How can an antibody hold a helical surface that mixes greasy side chains with charged and polar ones? It must cover the first kind without leaving the second buried and unpartnered. The target here is a thioredoxin domain-containing protein from a viral metagenome, and the binder is an antibody Fv. Every structure and binding outcome below comes from computation, not experiment.

Target: MPALPLLTELRDRAHFAEVLQKNPGLFIVKFGAEWCGPCKKIEGLVHEWFEQTNEKVQCAVIDVDEAFDVYAFLKSKKMVNGIPAILCYEKGNINYVPNDVVIGADPEQVGAFFTRCLSKVM

Starting binder: VH: EVQLVQSGAEVKKPGESLKISCKGSGYSITDDFIGWVRQMPGKGLEWMGIIRVSNGVTRYSPSFQGQVTISADKSISTAYLQWSSLKASDTAMYYCARVDIREDALIIDIWGQGTMVTVSS VL: DIQMTQSPSTLSASVGDRVTITCRASQSIYTFLAWYQQRPGKAPKLLIYKASTLESGVPSRFSGSGSGTEFTLTISSLQPDDFATYYCQHLYFGKTPFTFGQGTKVEIK

Predicted starting complex, target first:
């Protein structure tokens, strides 16, 4: 289990902004969908990484079909171009532009992303 | 020359406390992770845990959780491994090591010379 | 925890021999694997990181390969300085602790 409760909902951009304001150190959010095969293939890998986090990391797993306002906004700003996508926001970043991102289901790229991010607070 | 220099060998009795040290020489460990590794006589290497010196955050191997304390004093560039009550089974060589991030991966590139701890009645 | 299993535990070899040591992880560690050399009475020394990248100052006769769960350290032509114990270690930050293999002692024949 991650140290902080996993967020499964980003209702709208106001809620997204609130989460960024309350960021304890890192906010790491994975966007995916139930219809996305590659998303399912890395589901266990991402959960494994989330289990290693401490109280400085807020994790989220978001279905784009249930958070279409936030995901569509990020896509329109070219912050993401597909799923799965995992974004990292550092504490103090209240902008929609993430500090780091990994897109796709390559396990080495996902592992490298988490190593870069988590080393900042852990 | 960049080195990790450990405190000297210790001979102790069961029940005694002990704190051994690992100090950066030729550089400051303040921005580093420091790991601790046990090697029992004639045995292999065992990962004990890691500390991020700048913020004191630790992670222990489950078998060492609650058995030892890993700490650091960044003002003197020193990491510590300590026991509140030694057992004969704590007799081992203890290494500290620098854990660096290189090419998006953790690596262990610098090892201390080791501290032999002997616990006997 | 990820278990790391080395084979063989001991091997006897002569100067000039090609030596192969294997390391198996109980689950994928991708390429997050390191190899170390430990001579008697000395601290371990890094040889290879990220499964196949040679550490600076390590002779080119050492090489590493593999990914996922199976990894190999090769010494192409054994030298007198190479009689030592070798350890693999996973450094996959997604799954702690960072366990070592049990070691492989390379002895003179």
């Amino acid at each position: 289990m991650p140290a902080l409760p996993l967020l499964t909902e980003l209702r709208d951009r106001a809620h997204f902004a609130e989460v960024l304001q309350k960021n304890p150190g890192l906010f790491i959010v994975k966007f995916g969908a139930e219809w996305c095969g590659p998303c399912k293939k890395i589901e266990g890998l991402v959960h494994e990484w989330f289990e290693q986090t401490n109280e400085k990391v807020q994790c989220a797993v978001i279905d784009v079909d249930e958070a279409f306002d936030v995901y569509a906004f990020l896509k329109s700003k070219k912050m993401v171009n597909g799923i799965p996508a995992i974004l990292c926001y550092e504490k103090g970043n209240i902008n929609y532009v993430p500090n780091d991102v990994v897109i796709g289901a390559d396990p080495e790229q996902v592992g490298a992303f988490f190593t870069r991010c988590l080393s900042k607070v852990m | 020359e960049v080195q990790l220099v450990q405190s000297g060998a210790e001979v102790k009795k069961p029940g005694e406390s002990l704190k051994i040290s690992c100090k950066g020489s030729g550089y400051s460990i303040t921005d580093d992770f420091i790991g601790w590794v046990r090697q029992m006589p004639g045995k292999g290497l065992e990962w004990m845990g890691i500390i991020r010196v700048s913020n004191g955050v630790t992670r222990y191997s489950p078998s060492f959780q609650g058995q030892v304390t890993i700490s650091a004093d960044k003002s003197i560039s020193t990491a510590y491994l300590q026991w509140s009550s030694l057992k004969a089974s704590d007799t081992a060589m203890y290494y500290c090591a620098r854990v660096d991030i290189r090419e998006d991966a953790l690596i262990i590139d610098i090892w201390g010379q080791g501290t032999m701890v002997t616990v006997s009645s | 925890d990820i278990q790391m299993t080395q084979s063989p535990s001991t091997l006897s070899a002569s100067v000039g021999d090609r030596v192969t040591i294997t390391c198996r992880a109980s689950q994928s560690i991708y390429t997050f694997l390191a190899w170390y050399q430990q001579r008697p009475g000395k601290a371990p020394k890094l040889l290879i990181y990220k499964a196949s990248t040679l550490e600076s100052g390590v002779p080119s006769r050492f090489s590493g390969s593999g990914s996922g769960t199976e990894f190999t350290l090769t010494i192409s032509s054994l030298q007198p300085d190479d009689f030592a114990t070798y350890y693999c270690q996973h450094l996959y930050f997604g799954k702690t602790p960072f366990t070592f293999g049990q070691g492989t002692k390379v002895e003179i024949k």

Numbering runs sequentially along each chain. Binder residues are marked heavy or light, and all others belong to the target. Each variant is compared with the baseline, the best design so far.

## Variant 1: light K95→E

Problem: If you try light K95→E, what do you expect for binding?

Solution: A predicted decline. In CDR-L3, the lysine rests against E48; with glutamate, the model finds no reliable pose. Setting one negative charge beside another is the likely cause. The baseline stays.

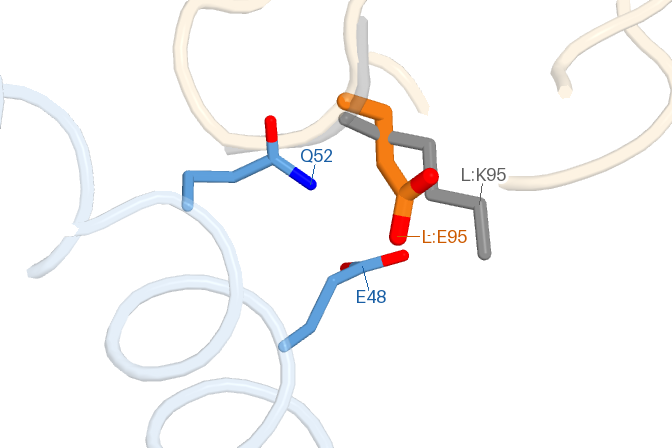
Light K95→E laid onto the earlier pose near E48 and Q52, with the old side chain gray, the new one orange and target residues blue. Each close-up shows one of several predicted models, with close polar atoms joined by dashes; some don't hold up in repeat predictions, and the text doesn't count them.

## Variant 2: heavy R52→K

Problem: Could heavy R52→K cost the binder some of its grip?

Solution: No, the predicted grip tightens. Both side chains at this CDR-H2 position hydrogen-bond to the S119 backbone and lie against K120 and M122, while light T31 loses its packing against E108. The slimmer lysine may fit more easily, but the contacts do not explain the gain. This becomes the baseline.

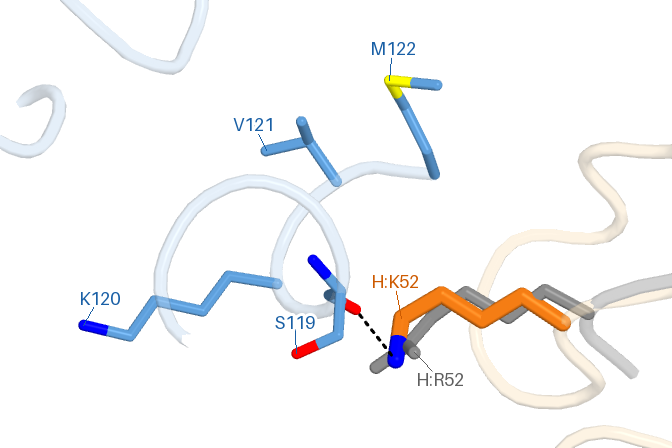
Heavy R52→K beside S119, K120, V121 and M122.

## Variant 3: light F93→Y

Problem: True or false: light F93→Y strengthens binding.

Solution: False; predicted binding gets much weaker. The CDR-L3 phenylalanine nestles among W49, L118, S119 and M122, whereas tyrosine yields no dependable pose. Its added hydroxyl may find neither room nor a partner in this largely nonpolar patch. The replacement is dropped.

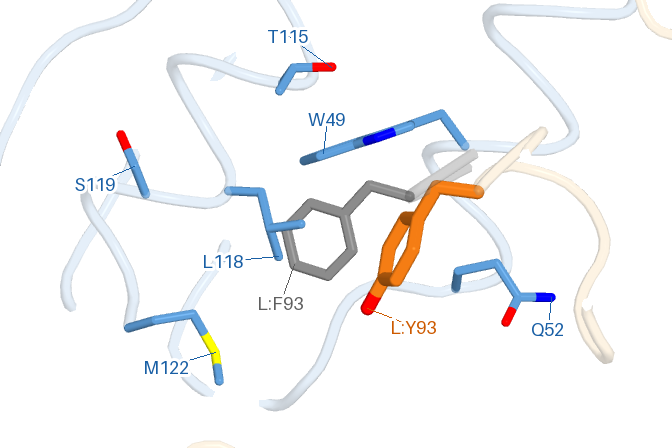
Light F93→Y among W49, Q52, T115, L118, S119 and M122.

## Variant 4: heavy D104→G

Problem: What happens to affinity when heavy D104→G is introduced?

Solution: Predicted affinity rises. The CDR-H3 aspartate lies against A112 and R116 and forms a salt bridge with the latter. Glycine only grazes G111, A112, T115 and R116, but heavy I50 now reaches M122 and light F32 reaches G111. Removing the side chain may let the Fv settle more snugly, outweighing the lost salt bridge. This becomes the baseline.

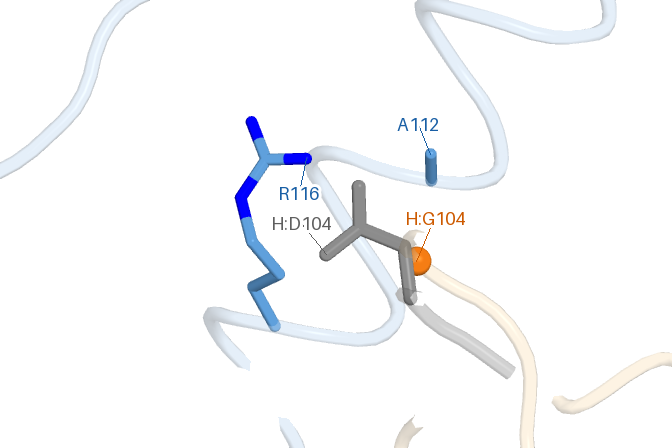
Heavy D104→G next to A112 and R116.

## Variant 5: heavy G104→T

Problem: Characterise the effect of heavy G104→T on binding.

Solution: Very unfavourable: predicted binding suffers badly. Glycine skims the target helix, while threonine leaves the model without a convincing pose. A branched side chain probably crowds the helix or strains the loop, with no salt bridge to compensate as aspartate has. Glycine stays.

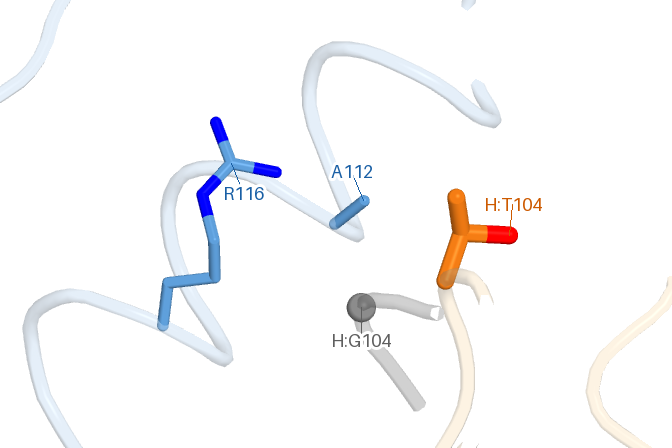
Heavy G104→T next to A112 and R116.

## Variant 6: light Y92→L

Problem: What outcome would you anticipate from light Y92→L?

Solution: A decline in computed binding. The CDR-L3 tyrosine touches L45, E48 and W49 and hydrogen-bonds to the last two. With leucine, the Fv docks differently and this position meets Q52. Leucine has neither ring nor hydroxyl, which plausibly removes an anchor. The baseline keeps tyrosine.

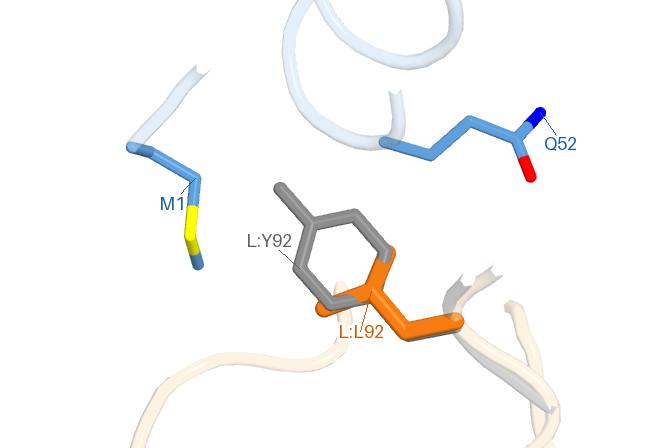
Light Y92→L with M1 and Q52, the old binder laid onto the new pose.

## Variant 7: heavy F33→M

Problem: Could heavy F33→M loosen the binder's hold?

Solution: No, the modelled hold tightens. Methionine in CDR-H1 covers S119 and M122 as phenylalanine does, and heavy N55 gains a hydrogen bond to the V121 backbone. A flexible nonpolar chain may mould to the target's C-terminal end better than a rigid ring. This becomes the baseline.

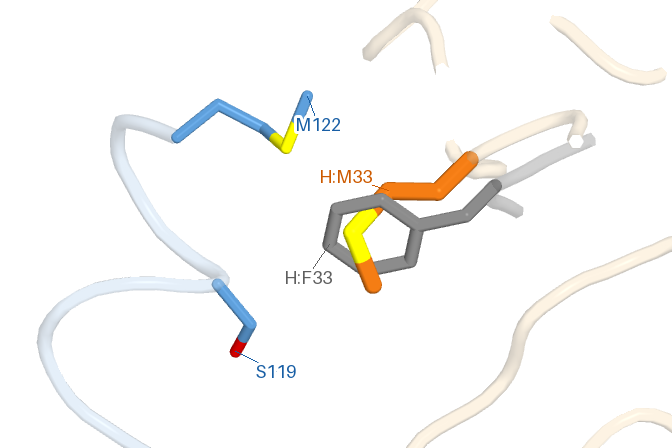
Heavy F33→M against S119 and M122.

## Variant 8: light G94→V

Problem: True or false: light G94→V improves binding.

Solution: False; predicted binding falls sharply. The CDR-L3 glycine hydrogen-bonds to Q52 through its backbone; valine presses on E48 and W49 instead. Elsewhere, heavy R59 lets go of M122, and heavy N55 switches from the V121 backbone to that of M122. New links, from heavy G104 to T115 and a salt bridge from light K50 to E108, do not compensate. Valine's bulk probably shifts the whole fit, and glycine stays.

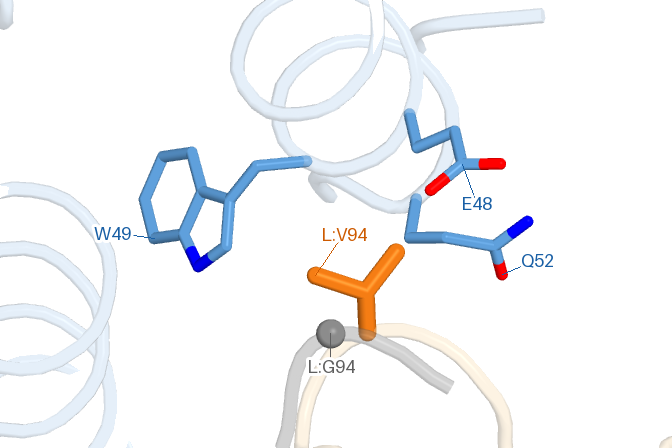
Light G94→V near E48, W49 and Q52.

## Variant 9: light F32→Y

Problem: What happens to affinity with light F32→Y?

Solution: Predicted affinity holds steady. The CDR-L1 phenylalanine rests on G111, while tyrosine hydrogen-bonds to the A112 backbone. The new bond may only repay the cost of stripping water from the hydroxyl. The baseline is unchanged.

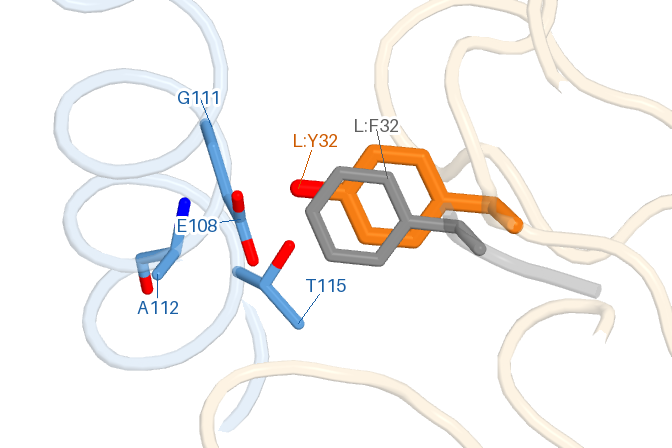
Light F32→Y near E108, G111, A112 and T115.

## Variant 10: heavy I50→W

Problem: How would you characterise the effect of heavy I50→W?

Solution: Neutral: computed binding is about the same. Either side chain at this CDR-H2 position touches M122, but with tryptophan, heavy R59 loses a hydrogen bond to Q52. The larger ring seems to be accommodated without net benefit, so isoleucine stays.

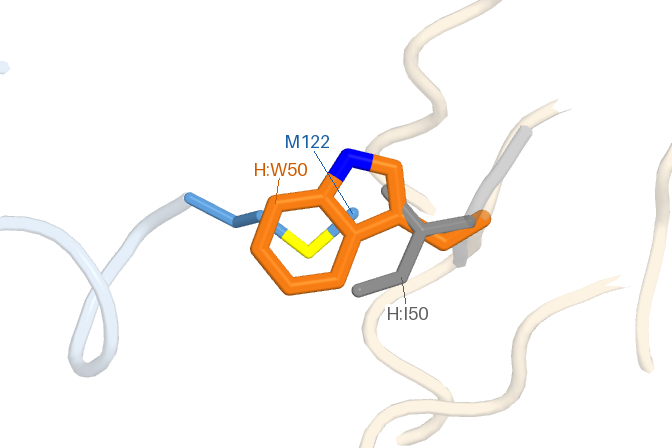
Heavy I50→W beside M122.

## Variant 11: heavy N55→M

Problem: If you try heavy N55→M, what do you anticipate?

Solution: Essentially no predicted change. The CDR-H2 asparagine hydrogen-bonds to the V121 backbone, whereas methionine leans on K56 and V121. Nonpolar contact apparently makes up for the lost bond. The baseline keeps asparagine.

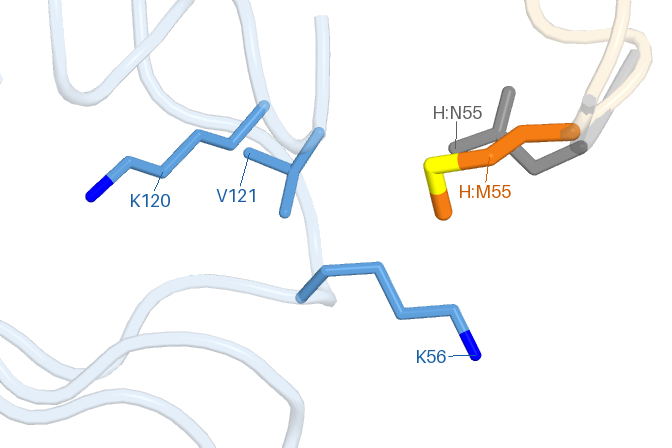
Heavy N55→M near K56, K120 and V121.

## Variant 12: heavy R59→W

Problem: Could heavy R59→W cost the binder some grip?

Solution: Yes, the predicted grip loosens greatly. This CDR-H2 arginine hydrogen-bonds to the Q52 side chain and the backbones of Q52 and M122. Tryptophan merely lies against Q52, T53 and M122. Heavy K52 and N55 also lose their hydrogen bonds, and heavy V57 leaves M122. Fresh contacts with T115, L118 and Q52 apparently cannot replace that polar network. Arginine stays.

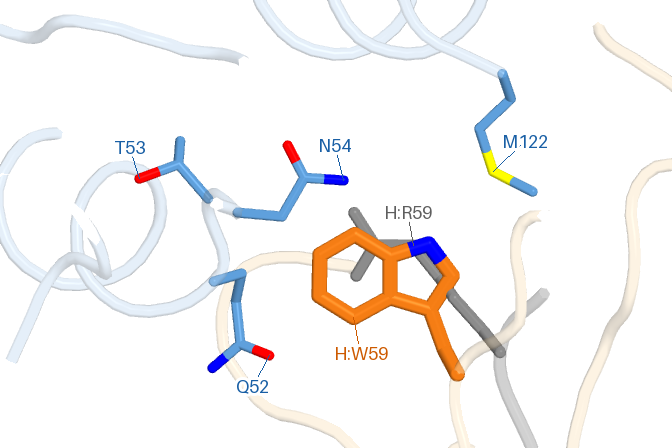
Heavy R59→W among Q52, T53, N54 and M122.

## Variant 13: light F93→S

Problem: True or false: light F93→S strengthens binding.

Solution: False; modelled binding is essentially unchanged. Serine gives up the ring's packing on W49 and L118, but hydrogen-bonds to W49 and, through its backbone, to Q52. Heavy K52 and N55 gain bonds to the M122 backbone and heavy G104 to T115, while heavy N55 releases V121 and heavy R59 releases Q52. These trades seem to cancel, suggesting that tyrosine's trouble here is its size or hydroxyl placement, not polarity alone. Phenylalanine stays.

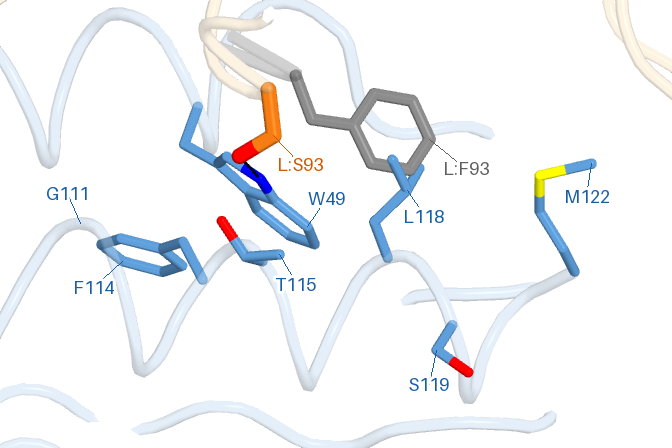
Light F93→S with W49, G111, F114, T115, L118, S119 and M122.

## Variant 14: light F32→L

Problem: What does light F32→L do to affinity?

Solution: Computed affinity holds roughly steady. The Fv adopts another pose, however, with leucine against Q52 where phenylalanine meets G111. The tie therefore says little about how leucine suits the original spot. The baseline stays.

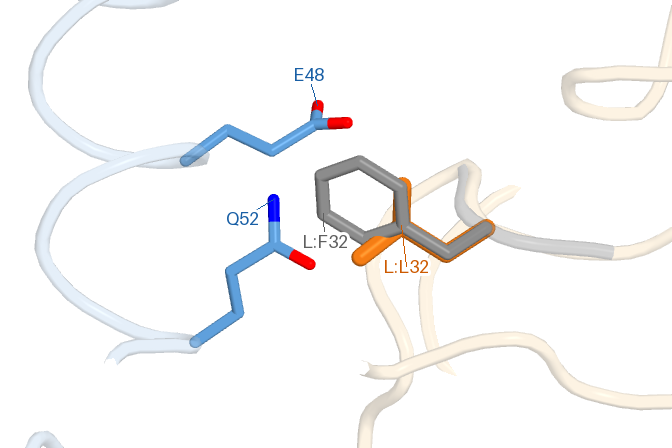
Light F32→L with E48 and Q52, the old binder laid onto the new pose.

## What this target wants

The best design is variant 7, carrying heavy F33→M + R52→K + D104→G. It is predicted to bind far better than the start, with a confidently modelled interface.

Final binder: VH: EVQLVQSGAEVKKPGESLKISCKGSGYSITDDMIGWVRQMPGKGLEWMGIIKVSNGVTRYSPSFQGQVTISADKSISTAYLQWSSLKASDTAMYYCARVDIREGALIIDIWGQGTMVTVSS VL: DIQMTQSPSTLSASVGDRVTITCRASQSIYTFLAWYQQRPGKAPKLLIYKASTLESGVPSRFSGSGSGTEFTLTISSLQPDDFATYYCQHLYFGKTPFTFGQGTKVEIK

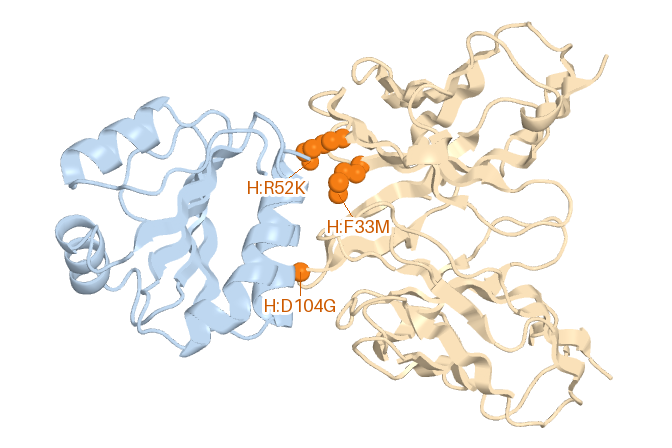
The whole final complex, with the target pale blue, the binder pale orange and side chains that differ from the start as orange spheres.

Around the target's C-terminal end, the predictions favor flexible side chains: methionine at heavy 33 over S119 and M122, lysine at heavy 52 bonding to the S119 backbone, and arginine at heavy 59 linking Q52 and M122. Facing A112 and R116, they favor glycine at heavy 104, even over a salt bridge.

Along E48, W49 and Q52, they favor a hydrogen-bonding aromatic at light 92, glycine at light 94, and lysine over glutamate at light 95. Light 93 accepts either phenylalanine for packing or serine for hydrogen bonding. Heavy 50, heavy 55 and light 32 tolerate the alternatives tried without gain, though leucine at light 32 changes the pose.

The predictions argue against negative charge beside E48, branched side chains at the two glycines, leucine at light 92, tyrosine at light 93, and a bulky ring in place of the hydrogen bonds of heavy R59.